Q: The target is lumazine-binding protein from Erysipelotrichaceae: MKQFDAKIITELVDTYMQAVYNGDIETLQTIFYGDAAMYGYLNGYGVMATPQVFYDDINSKPTMKENGDDCQYVITHLQVEGNIASVCMQVEGFYGEATVIDMFHLMKIEGVWKITCKTFSQR

The starting nanobody, numbered sequentially along its chain: QVKLEESGGGSVQAGGSLRLSCAASGHTPSNKLMGWFRQVPGKEREGVARINVSLEATWYADSVRDRFTISQDNAKNTVYLQMNSLKLEDTAIYYCTLKQFFAFLSAEPIRVWGQGTQVTVSS

In silico complex, binder last:
């Protein structure tokens, strides 16, 4: 089961990136815990938010898909410990030019993995 | 070409239950979102419930949370919507939908809609 959990979490991260790239809120709603914490820094400014605030931000501007942005990512850390996990990733070309570091904390809730916390830095 | 086969609609008294079924035929990747929207005449379609099939992750609209349950049988490429404690306001045409993703971030998702299934709740 541990090997399957790491595979599922890797697929969840890919799903997150595909959904963000396409502005796909429907898909993001399936992978975020509804009350998840989304705290981080955008160009030096602290942000303390919820998934709904993140969805609203995505909807406020053209998607990366519409812009044709060349966005790529790499998972730099993945750790699974029973019903909890962490993932760190680096995103390049976010909305064409930004670098984002994402640190996810995940919980397996009723057999389903959800992102419960995202801590991030965008430069 | 993916097709959706819907069944299970009909009429029921308030407080009753119905179970909708939606089977996908044709080649579908495991990386897909399946679920239901519903539409009341004169209103826009609204999301009811979704499942990310490979992640086994679910989402529910607030209006149906705790009354409706979405589930899947991966061997049959089928999802089910168990609708309990039905209310008059649940009367609508329920549309099964499938959205599939391709492997790369730039790939355009493909969405397929079923023909719709009438659900009528009476007092």
């Amino acid at each position: 089961m541990k090997q399957f959990d790491a595979k599922i979490i890797t697929e969840l991260v890919d799903t997150y990136m595909q959904a963000v790239y396409n502005g796909d809120i429907e898909t993001l709603q399936t992978i975020f815990y509804g009350d998840a914490a989304m705290y981080g820094y955008l160009n030096g400014y602290g942000v303390m938010a919820t998934p709904q605030v993140f969805y609203d931000d995505i909807n406020s501007k053209p998607t990366m898909k519409e812009n044709g942005d060349d966005c790529q990512y790499v998972i730099t850390h993945l750790q699974v410990e029973g019903n909890i996990a962490s993932v760190c990733m680096q995103v390049e070309g976010f909305y064409g030019e930004a670098t984002v570091i994402d640190m996810f904390h995940l919980m397996k809730i009723e057999g389903v993995w959800k992102i419960t916390c995202k801590t991030f830095s965008q430069r | 070409q993916v097709k959706l086969e819907e069944s299970g609609g009909g009429s029921v008294q308030a407080g009753g239950s119905l179970r909708l079924s939606c089977a996908a035929s044709g080649h579908t990747p495991s990386n897909k979102l399946m679920g239901w929207f519903r539409q009341v005449p004169g209103k826009e379609r609204e999301g009811v419930a979704r499942i990310n099939v490979s992640l086994e992750a679910t989402w529910y609209a607030d209006s149906v949370r705790d009354r409706f349950t979405i589930s899947q049988d991966n061997a049959k490429n089928t999802v089910y919507l168990q609708m309990n404690s039905l209310k008059l306001e649940d009367t609508a045409i329920y549309y099964c939908t499938l959205k599939q993703f391709f492997a790369f971030l730039s790939a355009e998702p493909i969405r397929v809609w079923g023909q719709g299934t009438q659900v009528t709740v009476s007092s």

A: Structures and binding changes alike are computed rather than measured, reflecting how a model rates each variant's interface.

Q: The binder's Leu33 in CDR1 rests against target Glu26, and Phe102 in CDR3 makes a backbone hydrogen bond to target Gln18. Is predicted binding better after L33V/F102L?

A: No, far worse, so the starting design remains the template. No reliable pose emerges, and neither change can be singled out.

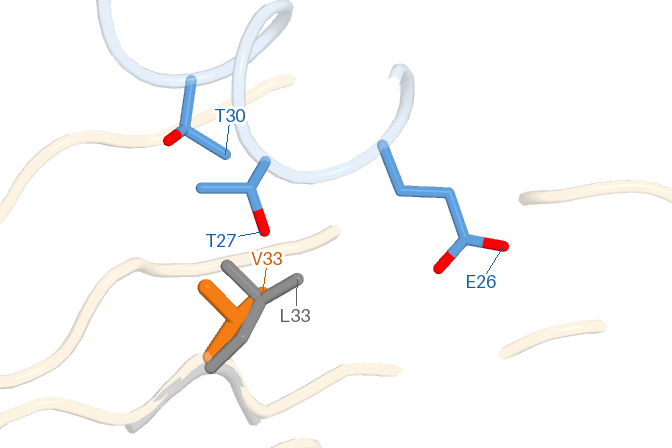
L33V near target Glu26, Thr27 and Thr30, with the old side chain gray, the new one orange and target residues blue. Throughout, dashed lines are the polar contacts of just the one model drawn; the text follows the consensus of the predictions, so the two can differ.

Q: Ala57 in CDR2 sits against target Thr30. True or false: A57G makes a weaker binder.

A: False, it is predicted to be much stronger and becomes the template. Gly57 only grazes target Thr30, Val112 and Lys114, but binder Arg50 now packs against Thr30 and Asn52 hydrogen-bonds to it. Removing the methyl probably lets CDR2 settle closer.

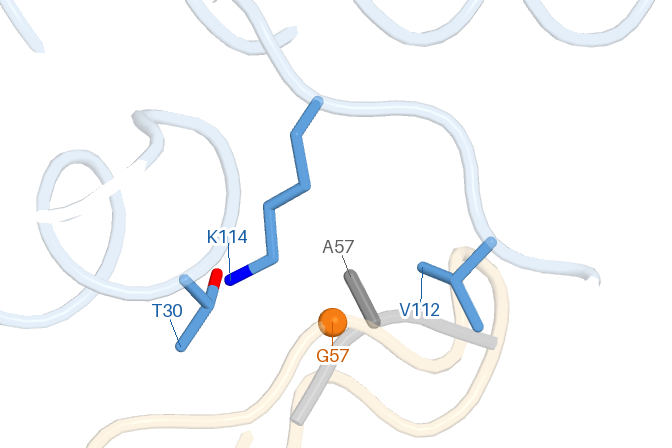
A57G near target Thr30, Val112 and Lys114.

Q: Ser54 in CDR2 hydrogen-bonds to target Glu11, while Phe102 now only brushes target Gln18. Is S54R/F102G neutral?

A: No, it is predicted to be beneficial, and both changes join the template. Arg54 forms a salt bridge with Glu11, and Gly102 still brushes Gln18. The charge pair is a plausible cause, though neither change is tried alone.

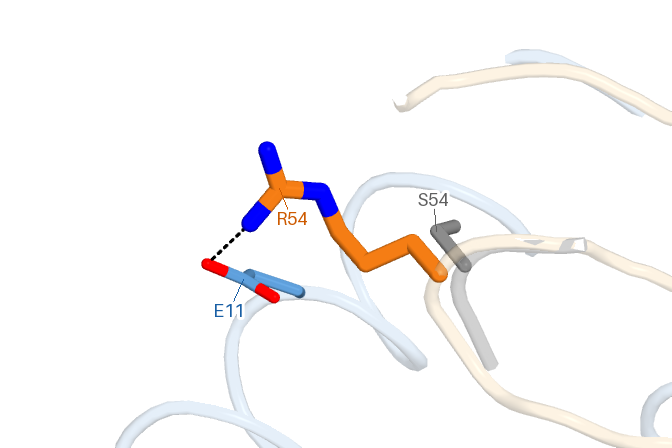
S54R beside target Glu11.

Q: Leu55 in CDR2 lies against Glu11, Leu12 and Thr15 on a target helix. Should I worry that L55F might wreck binding?

A: No, it seems to leave predicted binding alone, and the template stays. Phe55 keeps those contacts and reaches target Ile8. Other contacts appear, but binder Asn52 loses its hydrogen bond, so gains and losses may cancel.

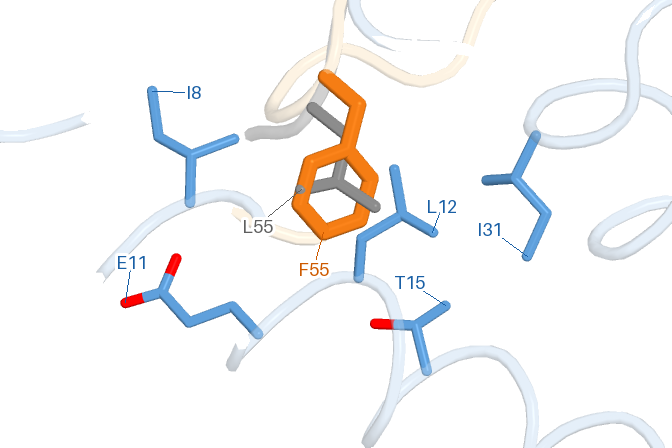
L55F among target Ile8, Glu11, Leu12, Thr15 and Ile31.

Q: Gly57 lightly touches target Thr30, Val112 and Lys114, and Gly102 lightly touches target Gln18. How does G57H/G102A bind compared with the template?

A: Far more weakly in the prediction, with no dependable pose, so it is dropped. Since glycine beats even alanine at 57, histidine probably crowds that spot, though Ala102 may contribute.

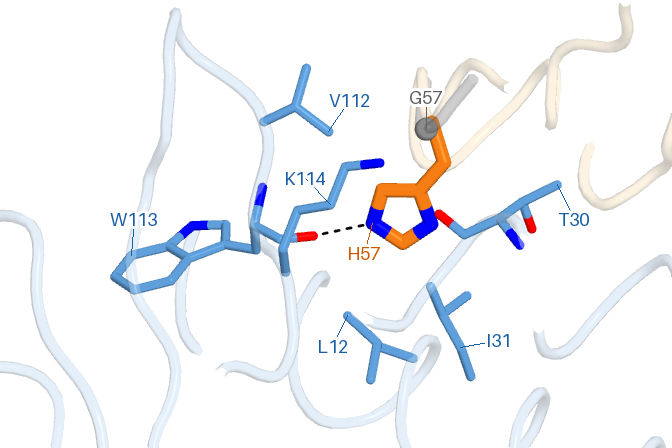
G57H near target Leu12, Thr30, Ile31, Val112, Trp113 and Lys114.

Q: Trp59 in CDR2 leans on target Gln29, and Arg111 in CDR3 forms a salt bridge with target Glu26. Does W59Y/R111N compromise binding?

A: Yes, severely in the model, and it is discarded. Tyr59 still meets Gln29, but Asn111 has no lasting contact, and binder Asn52 loses its hydrogen bond. The missing charge pair is a likely cause, though the smaller ring may also matter.

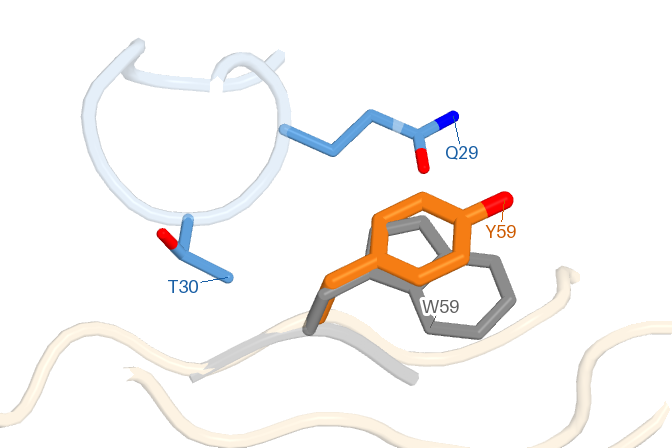
W59Y beside target Gln29 and Thr30.

Q: In CDR3, Phe104 grazes target Gln18 and Pro109 grazes target Asn22. Is binding better after F104L/P109A?

A: No, it is predicted to be worse, so the template stands. Leu104 skims target Asp14 and Gln18, Ala109 makes no steady contact, and the binder's Asn52 hydrogen bond goes. Smaller side chains may cover this helix less well.

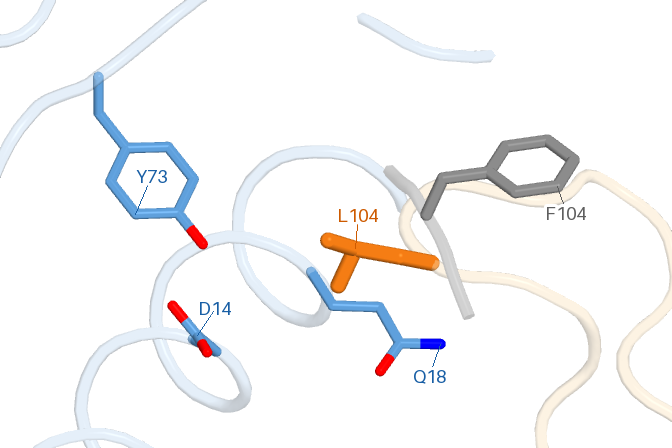
F104L near target Asp14, Gln18 and Tyr73.

Q: Glu56 in CDR2 just reaches target Val112. True or false: E56K weakens binding.

A: False; predicted binding barely shifts, and Glu56 stays. Lysine makes the same faint contact, suggesting that charge matters little here.

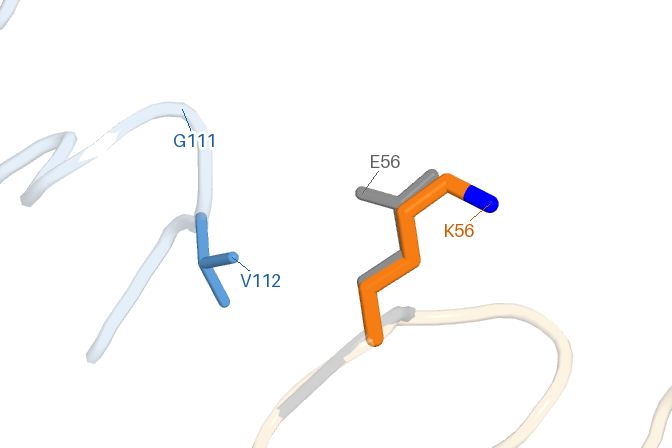
E56K near target Gly111 and Val112.

Q: Asn52 hydrogen-bonds to target Thr30, and Leu55 covers target Glu11, Leu12 and Thr15. Is N52L/L55D neutral?

A: No, it is predicted to be highly detrimental and is rejected. Leu52 rests on Thr15 and Thr30, but its side chain cannot hydrogen-bond. Asp55 hydrogen-bonds to Thr15, yet leaves Leu12 and puts a negative charge beside Glu11. Binder Arg54 switches from Glu11 to target Asp14. Repulsion and lost hydrophobic contact probably both hurt.

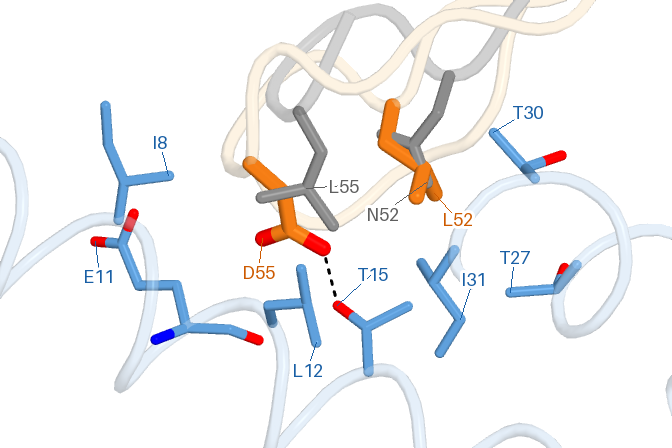
N52L/L55D among target Ile8, Glu11, Leu12, Thr15, Thr27, Thr30 and Ile31.

Q: Phe104 and Pro109 make only glancing contact with target Gln18 and Asn22. Should I worry about F104Y/P109L?

A: No, predicted binding is about the same, and the template is kept. Tyr104 still grazes Gln18, while Leu109 packs against target Asn22 and Asp24. That gain may be offset elsewhere, as binder Arg50 loses its salt bridge to target Glu26 and Asn52 leaves target Thr30.

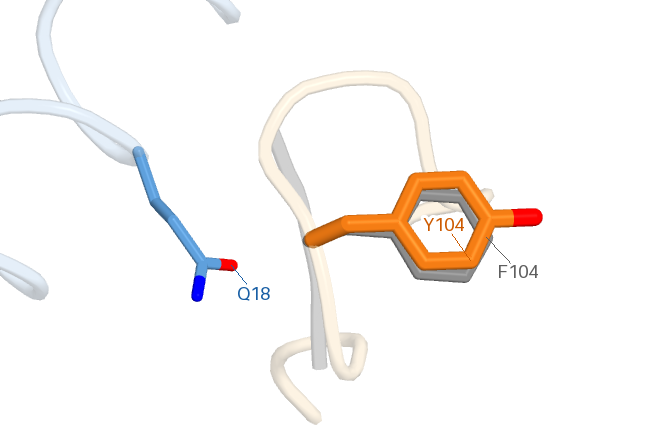
F104Y beside target Gln18.

Q: Lys99 in CDR3 forms salt bridges with target Asp24 and Glu26. Describe how K99R binds compared with the template.

A: Much as the template does, by prediction, so lysine stays. Arginine keeps both bridges, suggesting that either positive side chain suits this acidic patch.

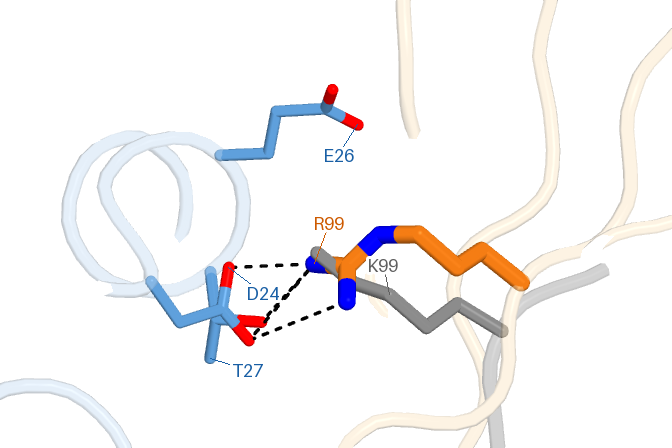
K99R near target Asp24, Glu26 and Thr27.

Q: Gly57 sits close to target Thr30, Val112 and Lys114, and Phe101 in CDR3 rests on target Thr27. Does G57K/F101M compromise binding?

A: Yes, the prediction is far worse, with no trustworthy pose, and it is dropped. Lysine may be too bulky at 57 and repelled by Lys114, although Met101 could share the blame.

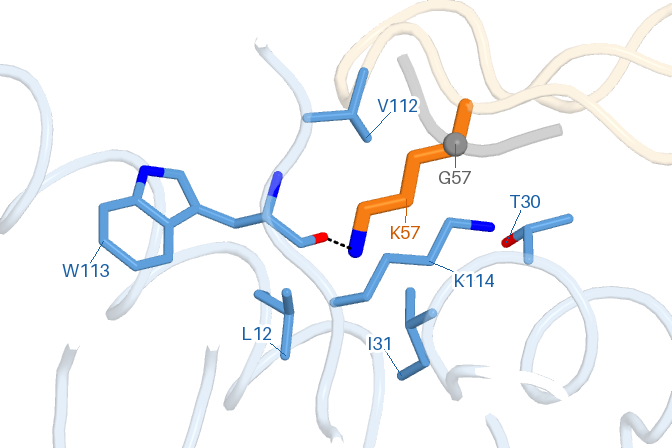
G57K near target Leu12, Thr30, Ile31, Val112, Trp113 and Lys114.

Q: With Phe101 on target Thr27 and Arg111 paired with target Glu26, is binding better after F101M/R111N?

A: No, it is predicted to be worse, and the template holds. Met101 only skims target Gln18 and Asp24, Asn111 again finds no steady partner, and CDR2 loses contacts with target Thr30. Both R111N mutants decline, which points toward the salt bridge without isolating it.

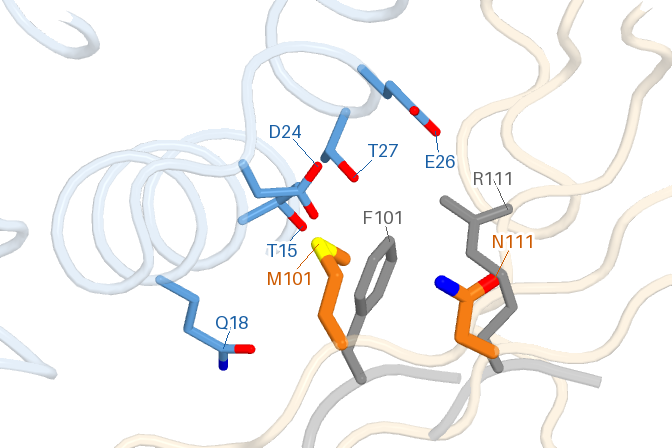
F101M/R111N near target Thr15, Gln18, Asp24, Glu26 and Thr27.

Q: Ala103 in CDR3 brushes target Gln18, and Pro109 brushes target Asn22. True or false: A103G/P109I makes a weaker binder.

A: False, it is predicted to be stronger and becomes the template. Ile109 packs against target Asn22 and Asp24, while Gly103 grazes target Asp14 and Gln18. Leu109 reaches the same pair without a net gain, so isoleucine's shape or glycine's flexibility may make the difference.

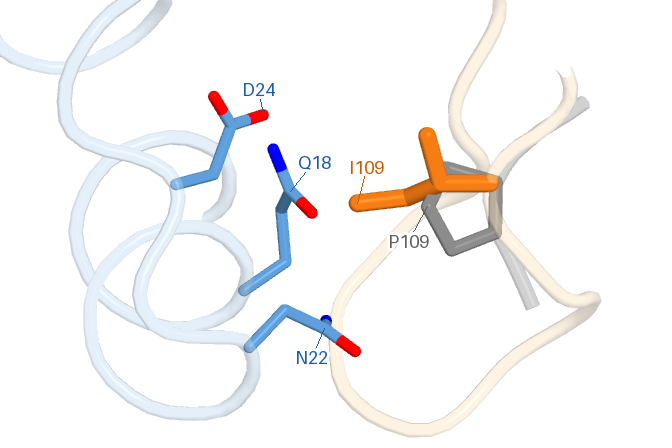
P109I near target Gln18, Asn22 and Asp24.

Q: Ile109 now lies against target Asn22 and Asp24. Is I109F neutral?

A: No, it is predicted to be very detrimental, so isoleucine stays. The binder shifts, Phe109 lands on target Gln72 and Glu92, and the Arg50 salt bridge and Asn52 hydrogen bond disappear. The ring probably fits the original site poorly.

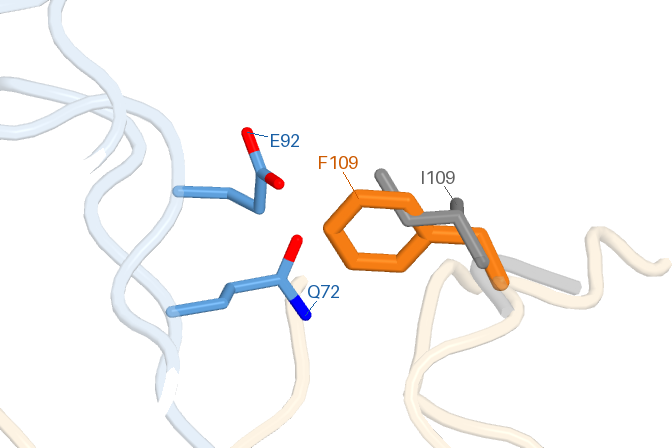
I109F, with the two binders overlaid, near target Gln72 and Glu92.

Q: At that same contact with target Asn22 and Asp24, should I worry about I109H?

A: Yes, binding is predicted to worsen sharply, and it is rejected. No convincing pose forms. A polar ring fares badly too, suggesting that the trouble is shape.

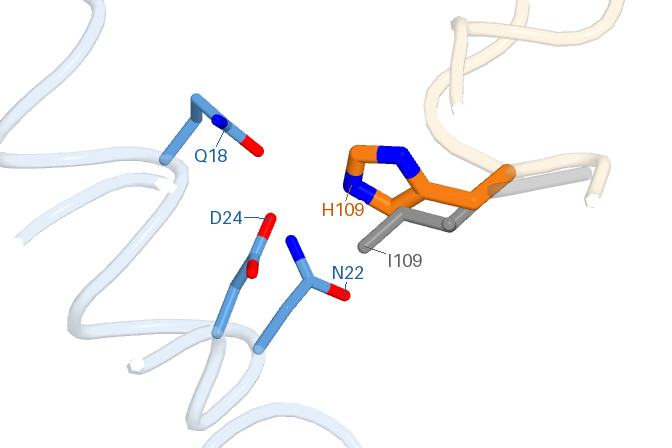
I109H, overlaid on the template's pose, near target Gln18, Asn22 and Asp24.

Q: Thr58 in CDR2 makes a backbone hydrogen bond to target Lys114, and Arg111 pairs with target Glu26. How does T58S/R111W bind compared with the template?

A: More weakly in the model, so it is dropped. Ser58 keeps the backbone bond. Trp111 rests on Glu26 without a charge to pair with it, and binder Arg50 loses its bridge there too, which probably explains the decline.

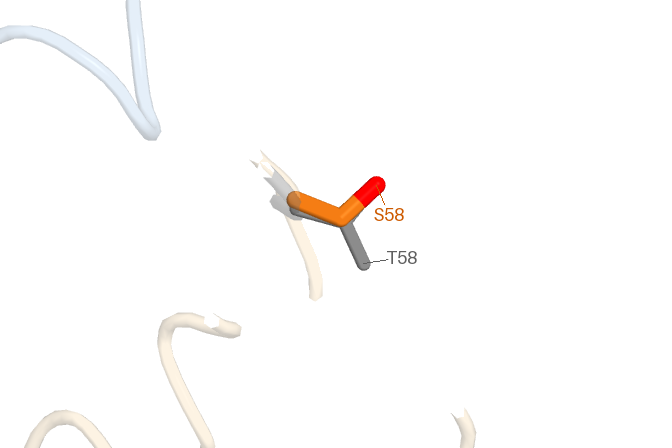
Close-up of T58S.

Q: Which design is best overall?

A: The one carrying S54R/A57G/F102G/A103G/P109I, predicted to bind far better than the start, with a confidently modelled interface: QVKLEESGGGSVQAGGSLRLSCAASGHTPSNKLMGWFRQVPGKEREGVARINVRLEGTWYADSVRDRFTISQDNAKNTVYLQMNSLKLEDTAIYYCTLKQFGGFLSAEIIRVWGQGTQVTVSS

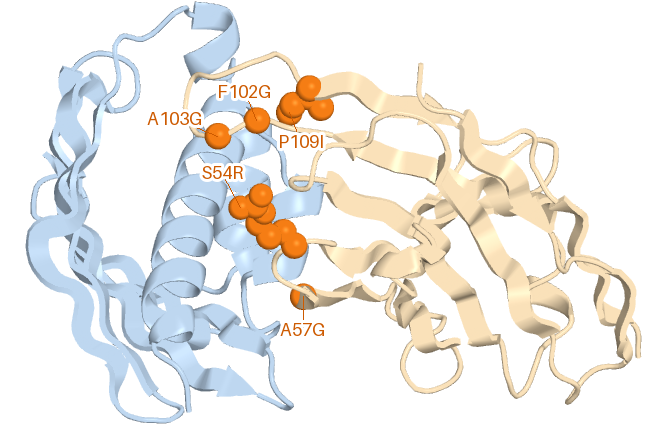
The final complex, with the target pale blue, the binder pale orange and side chains that differ from the start as orange spheres.

Q: What does this target want from a binder?

A: The predictions favor positive charge facing its acidic residues: binder Arg50 and Arg111 at Glu26, lysine or arginine at 99 between Asp24 and Glu26, and Arg54 at Glu11.

In CDR2 they favor glycine at 57, with Arg50 and Asn52 against target Thr30, and leucine or phenylalanine at 55 over target Leu12 and Thr15. In the final model, CDR3 supplies broad aromatic contact, with Phe101 on target Thr15, Gln18 and Thr27, and Phe104 across target Met17, Gln18, Tyr21 and Cys71 to Tyr73. Isoleucine suits 109, though its benefit is not separated from that of Gly103.

They disfavor rings at 109 and, judging from paired changes, bulk at 57, negative charge at 55 and an uncharged residue at 111.